Interviewer: How does a small protein grip a surface where greasy side chains lie among charged ones? That is the problem posed by this site on a death-on-curing family toxin, from a type II toxin-antitoxin system of Alphaproteobacteria.

The target is: MPTSRRHYRVTVADALKAHAQAREFGGRPGLRDAGLLESALGRPYVGYYHSIAAKGAALVESLIGNHAFIDANKRVGTLLLIQLIERSNWTLPASDDELGDMILAVARGDWRYDDLVPWLAARIRRP

The starting minibinder, with 64 residues, is: MSDEEDEKEEEEEEDEHDEAALRLFLRALSRAAKASDKGTSFDELTRNVIRLILQQIDDEDEEQ

This is the structural model for those sequences.
């Protein structure tokens, strides 16, 4: 049985710090629903998502889709995705254009979990 | 009905502003990542991006 030590677990404190910093690029303050934030952060650990790519896909889909903050949900989703991957001893060598295109596709509803997994799996590498 | 149309227009305007902010943020992150030594931890990379953002704000405030 794998332990939770293999993959970092992003915390509410991590998310609040990321949101404060993301707002330096604009956006209203405010956490609309703490339960929606906790749901997004917990989703990767319900026992279904085993690979780092699956956990990353679940995390970013839920952070963007749950819309727990008033503004900057896309930027927070990006920061916390990268934090999950890097703190789990993986890397995501994607360009800013690729990341932007992916995040916007999720926000528009064009991409879902099943689209995100192969995109991440193709790019995530060991450091 | 007209309320729904007004709400849609406001959401589209907010999305356009948020998209521009996302692109600027990602470009700053990319610059920080390229300037970092190989093997730099994520905490250090994240602090570098945040520091660059705050430095940009400080530069604007000190302009006289």
């Amino acid at each position: 049985m794998p332990t939770s030590r293999r993959h970092y677990r992003v915390t509410v404190a991590d998310a609040l710090k990321a949101h404060a910093q993301a707002r330096e690029f604009g956006g209203r303050p405010g956490l609309r629903d703490a339960g929606l934030l906790e749901s997004a952060l917990g989703r990767p650990y319900v026992g279904y998502y085993h690979s780092i790519a699956a956990k990353g896909a679940a995390l970013v889909e839920s952070l963007i889709g749950n819309h727990a903050f008033i503004d900057a949900n896309k930027r927070v989703g990006t920061l916390l995705l990268i934090q999950l991957i890097e703190r789990s001893n993986w890397t995501l060598p994607a360009s800013d254009d690729e990341l932007g295109d992916m995040i916007l596709a999720v926000a528009r509803g064009d991409w879902r979990y099943d689209d995100l997994v192969p995109w991440l799996a193709a790019r995530i590498r060991r450091p | 009905m007209s309320d729904e149309e007004d709400e849609k227009e406001e959401e589209e305007e907010e999305d356009e502003h948020d998209e521009a902010a996302l692109r600027l943020f990602l470009r700053a992150l990319s610059r920080a990542a390229k300037a970092s030594d190989k093997g730099t931890s994520f905490d250090e990379l994240t602090r570098n991006v945040i520091r660059l953002i705050l430095q940009q704000i400080d530069d604007e405030d000190e302009e006289q």

Designer: It meets the site with two helices. All structures and effects here come from computation, not experiment. Replacements are always in the binder, and the residues they touch are the target's.

Interviewer: The first candidate has isoleucine in place of Ala21, which rests on the target's Phe25 and Arg75, and arginine in place of Ile53, also against that phenylalanine. Upgrade or downgrade?

Designer: A predicted upgrade, and it becomes the running best. The partners stay the same. Isoleucine may fill the space more fully, while arginine's long stem can still lie against a ring, but neither is tested alone.

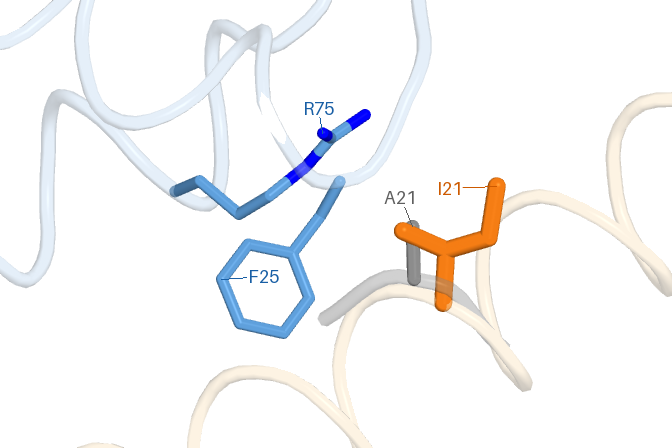
Isoleucine in place of Ala21 beside target Phe25 and Arg75, with the old side chain gray, the new orange and target residues blue. Here and below, any dashes link polar atoms that lie close in one sampled model; the text counts only contacts that most of the models share.

Interviewer: At those same positions, do tryptophan in place of Ile21 and methionine in place of Arg53 make a better binder?

Designer: No, a worse one in the model. Both touch the target's Phe25, but position 21 loses Arg75, and binder Val49 loses the phenylalanine. Tryptophan may be too bulky here.

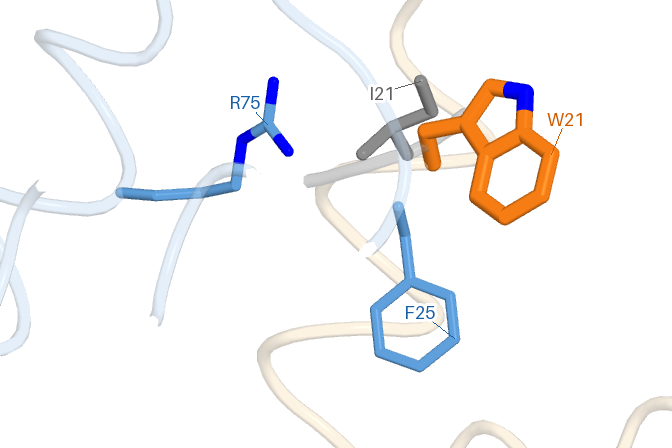
Tryptophan in place of Ile21, with target Phe25 and Arg75.

Interviewer: Take leucine in place of Arg27, which grazes Asp96, and methionine in place of Phe42, which lies on Leu79 and Gln83. Weaker or stronger?

Designer: Neither, by prediction, so the running best stays. Leucine also just grazes Asp96, and methionine settles on Ile82 and Gln83, perhaps trading one greasy contact for another.

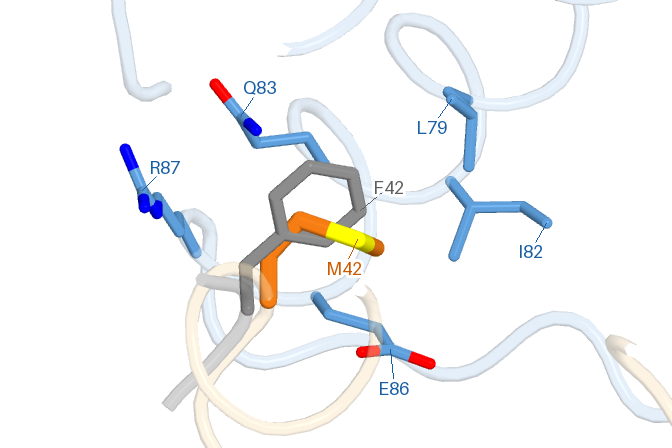
Methionine in place of Phe42, with target Leu79, Ile82, Gln83 and Arg87.

Interviewer: Next come arginine in place of Glu14 and methionine in place of Ala33, where neither has a steady partner, plus methionine in place of Val49, which touches the target's Phe25. Up, down or flat?

Designer: Far up in predicted binding, and all three carry forward. Met33 reaches Ile82, and Met49 spans the target's Phe25 and Leu79. Binder Phe25 gains Thr78, and Arg53 hydrogen-bonds to the backbone of Glu24. Fuller hydrophobic packing plausibly outweighs Arg14 sitting near the like-charged Arg28 and binder Asp18 losing its salt bridges, though the credit cannot be divided.

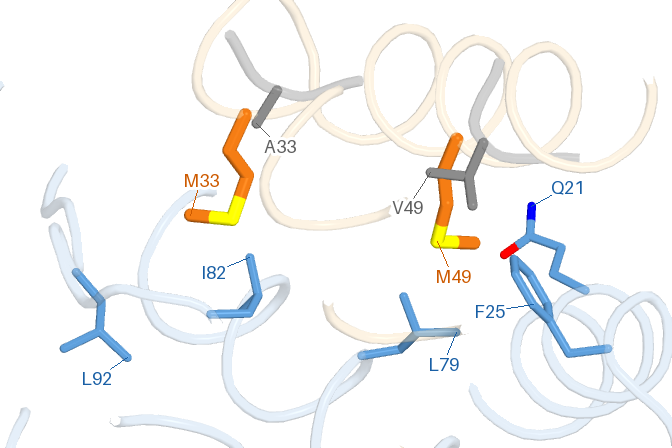
Methionines in place of Val49 and Ala33, with target Phe25, Leu79 and Ile82.

Interviewer: Consider glutamine in place of Ile50, which sits against Gln21 and Glu24, and valine in place of Arg53, with its backbone hydrogen bond. Is that a downgrade from the running best?

Designer: Yes, a computed downgrade. Glutamine hardly reaches either partner. Valine keeps the target's Phe25, but its side chain cannot donate a hydrogen bond, so both replacements probably loosen the second helix's hold.

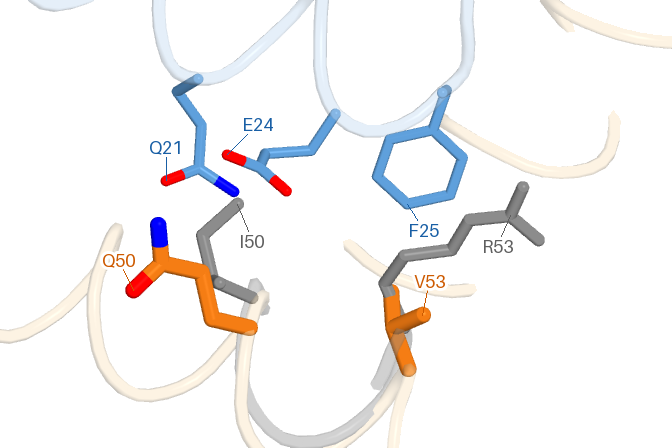
Glutamine in place of Ile50 and valine in place of Arg53, with target Gln21, Glu24 and Phe25.

Interviewer: With histidine in place of Ser30, which touches Asp96, and leucine in place of Arg53, which holds Glu24 and the target's Phe25, how well does it bind?

Designer: Probably less well, the model says. Histidine adds contact with Ser95 and a hydrogen bond to the backbone of Ala94. Leucine, however, loses Glu24, and Met49 leaves Leu79, which may cost more.

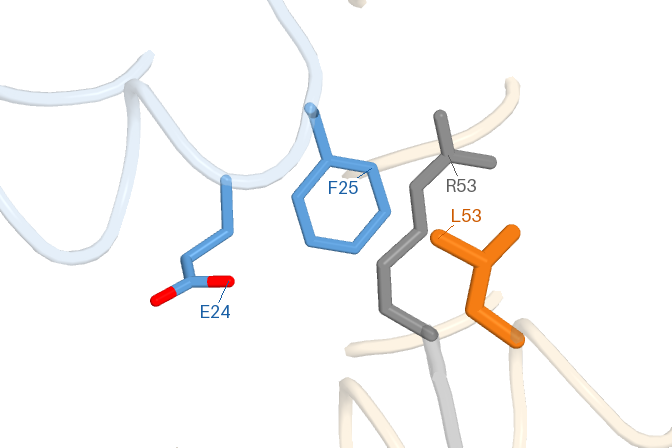
Leucine in place of Arg53, with target Glu24 and Phe25.

Interviewer: Now methionine in place of Arg23, which pairs with Asp101; asparagine in place of Leu26, which nestles among Thr78, Asp96 and Leu99; and tyrosine in place of Ile50, on Gln21 and Glu24. Upgrade or downgrade?

Designer: A large predicted downgrade. Methionine touches Asp97 and Gly100 without a salt bridge, asparagine keeps only Asp96, and tyrosine only Glu24. A polar amide probably suits Leu26's partly greasy niche poorly, and salt bridges gained elsewhere do not compensate.

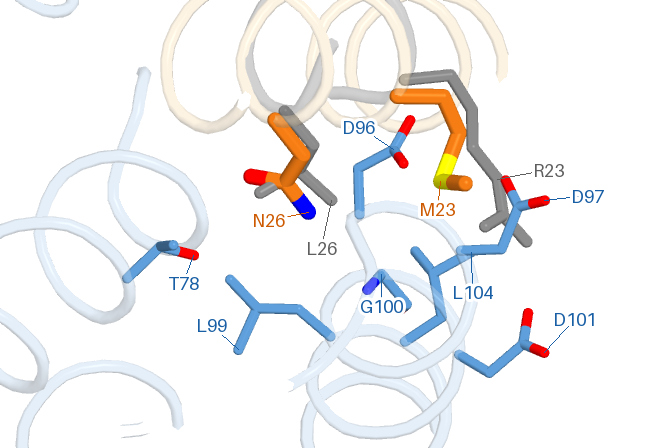
Methionine in place of Arg23 and asparagine in place of Leu26, with target Thr78, Asp96, Leu99, Gly100 and Asp101.

Interviewer: Do tyrosine in place of Asp43, salt-bridged to Lys17 and Arg87, and histidine in place of Thr46, hydrogen-bonded to Gln21, improve the binder?

Designer: No, it is predicted to be worse. Tyrosine hydrogen-bonds to Lys17, while histidine touches Ala18, Gln21 and Leu79 but drops threonine's bond. The larger rings may disturb the fit, since binder Phe42 also loses Ile82.

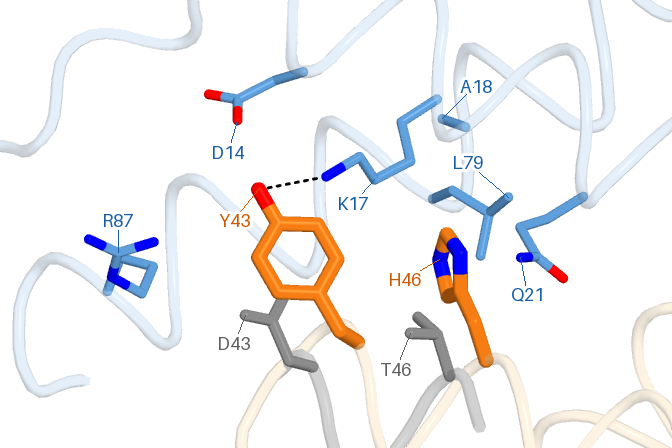
Histidine in place of Thr46 and tyrosine in place of Asp43, with target Lys17, Ala18, Gln21, Leu79 and Arg87.

Interviewer: Weaker or stronger with lysine in place of Arg27, at the fringe of Asp96, and glutamine in place of Ile50, on Gln21 and Glu24?

Designer: Weaker, as modelled. Lysine is as peripheral as arginine, whereas glutamine loses Gln21 and only brushes Glu24. That suggests position 50 needs nonpolar packing even against polar neighbours.

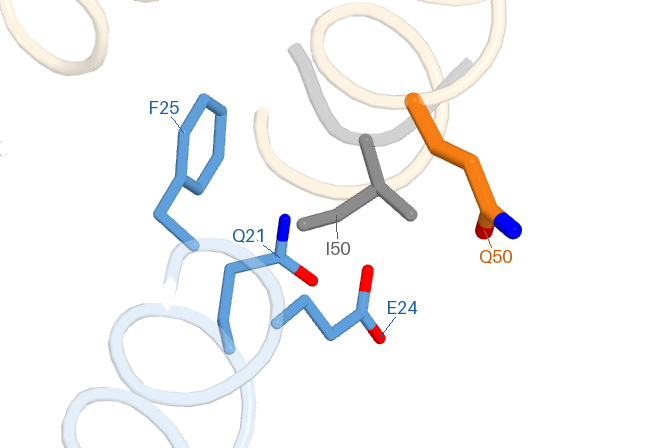
Glutamine in place of Ile50, with target Gln21, Glu24 and Phe25.

Interviewer: Binder Phe25 sits among the target's Phe25, Arg75, Thr78 and Leu79, and Thr46 bonds to Gln21. With glutamate in place of Phe25 and glutamine in place of Thr46: up, down or flat?

Designer: Sharply down in the prediction. No reliable bound arrangement emerges, so new contacts cannot be described. Burying a charge in the hydrophobic centre is the likeliest cause, though glutamine may contribute.

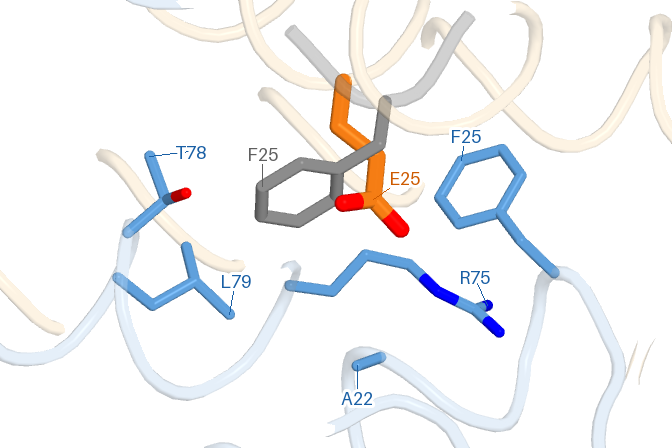
Glutamate in place of binder Phe25, with target Phe25, Arg75, Thr78 and Leu79.

Interviewer: Is lysine in place of both Arg27, near Asp96, and Arg53, on Glu24 and the target's Phe25, a downgrade?

Designer: Yes, a predicted one. Position 27 stays marginal, and Lys53 keeps the phenylalanine but loses Glu24. Positive charge alone seems insufficient; arginine's reach and hydrogen-bonding geometry probably matter.

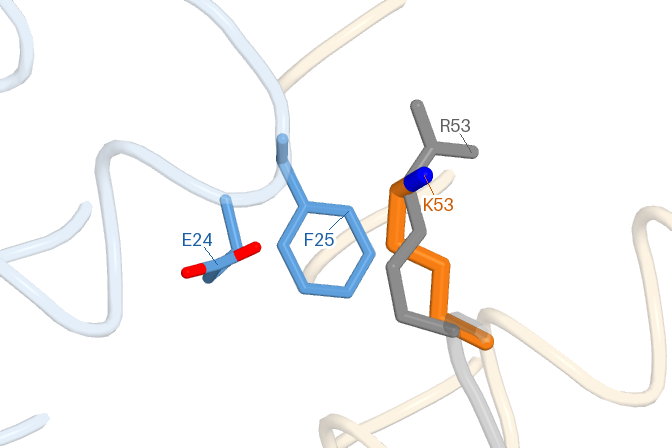
Lysine in place of Arg53, with target Glu24 and Phe25.

Interviewer: Try aspartate in place of Ile21, on the target's Phe25 and Arg75; arginine in place of Leu24, on that same ring; and isoleucine in place of Leu29, which skims Thr78, Leu79 and Ile82. How well does it bind?

Designer: Much less well, by computation. Aspartate forms a salt bridge with Arg75, and isoleucine touches Ile82. But both new charges lie against the target's Phe25, where shedding water may cost more than the bridge repays.

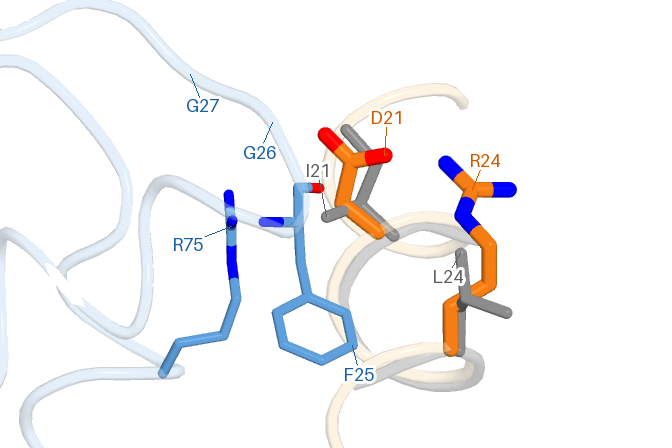
Aspartate in place of Ile21 and arginine in place of Leu24, with target Phe25 and Arg75.

Interviewer: Upgrade or downgrade: glutamate in place of Arg14, near Arg28, and tyrosine in place of Phe42, on Leu79, Ile82 and Gln83?

Designer: A steep downgrade in the model. Glutamate finds no steady partner, and tyrosine retains only Gln83. Its hydroxyl may pull the ring off the greasy patch, although the reversal at position 14 could also matter.

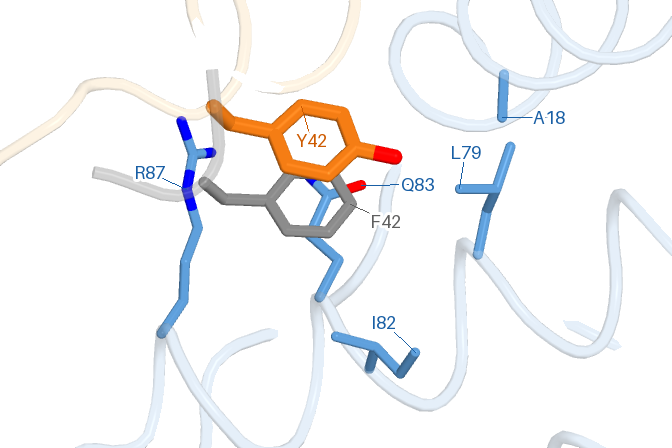
Tyrosine in place of Phe42, with target Leu79, Ile82 and Gln83.

Interviewer: Do lysine in place of Arg23, on Gly100 and Asp101, and isoleucine in place of Leu26, on Thr78, Asp96 and Leu99, make a better binder?

Designer: No, it is expected to be no different, and the running best stands. Isoleucine keeps leucine's partners, while lysine holds nothing steadily. The Asp101 salt bridge therefore looks dispensable.

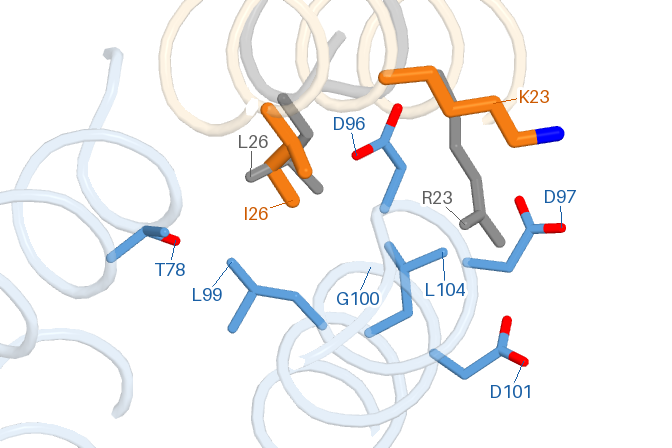
Isoleucine in place of Leu26 and lysine in place of Arg23, with target Thr78, Asp96, Leu99, Gly100 and Asp101.

Interviewer: Weaker or stronger with glutamate in place of Asp43, bridged to Lys17 and Arg87, and methionine in place of Leu54, which grazes Glu24?

Designer: Stronger, by prediction, and this becomes the running best. Yet glutamate gives up the bridges and only brushes Lys17, while methionine still just grazes Glu24. The contacts do not explain the gain.

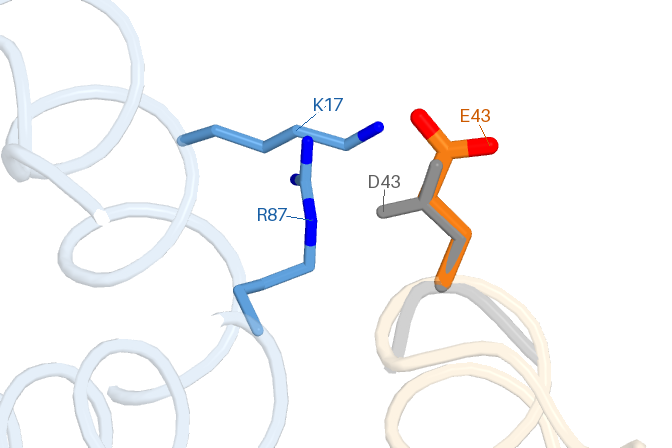
Glutamate in place of Asp43, with target Lys17 and Arg87.

Interviewer: Up, down or flat for proline in place of Leu24, now only skimming the target's Phe25, and glutamine in place of Thr40, a loop residue without a steady partner?

Designer: Far down, as computed. Proline still skims the ring and glutamine grazes Glu86, but binder Leu22, Phe25 and Phe42 lose Ile103, Thr78 and Ile82 respectively. Proline lacks the backbone hydrogen a helix needs and probably distorts the first helix.

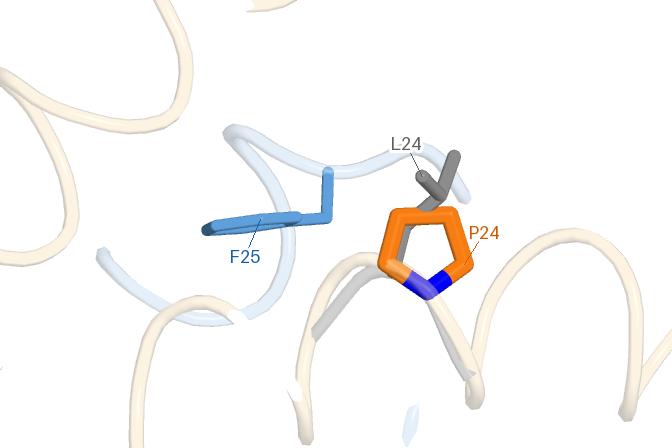
Proline in place of Leu24, with target Phe25.

Interviewer: Which design comes out best overall?

Designer: The one carrying Arg14, Ile21, Met33, Glu43, Met49, Arg53 and Met54. It is predicted to bind far better than the start, with a confidently modelled interface.

Its sequence is: MSDEEDEKEEEEERDEHDEAILRLFLRALSRAMKASDKGTSFEELTRNMIRLRMQQIDDEDEEQ

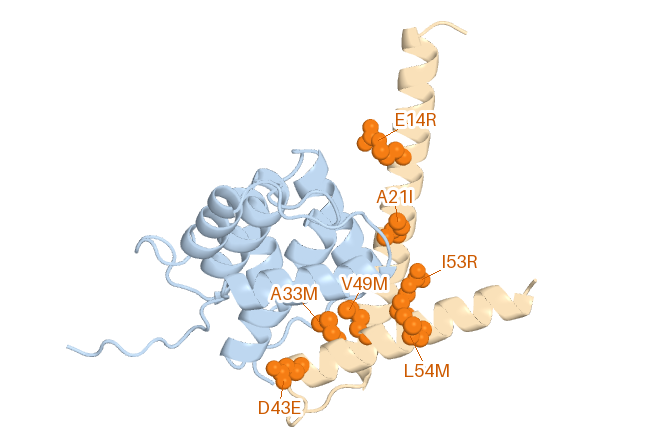
The final complex, with the target pale blue, the binder pale orange and the changed side chains as orange spheres.

Interviewer: What does this target want from a binder?

Designer: The predictions favor hydrophobic cover over the target's Phe25, Leu79 and Ile82, supplied by binder Ile21, Phe25 and Phe42, with flexible methionines at 33 and 49. Binder Leu22 covers Ile103 and Leu104, and leucine or isoleucine at 26 meets Leu99. Along the polar edge, they favor a small hydrogen-bonding Thr46 and a nonpolar Ile50 against Gln21, and arginine at 53 to reach the backbone of Glu24.

Most replacements come in groups, so individual blame is uncertain. Still, the predictions argue against charge at binder positions 21 and 25, tryptophan at 21, polar groups at 26, 42 and 50, and proline within the first helix. Extra salt bridges appear a poor trade for lost packing.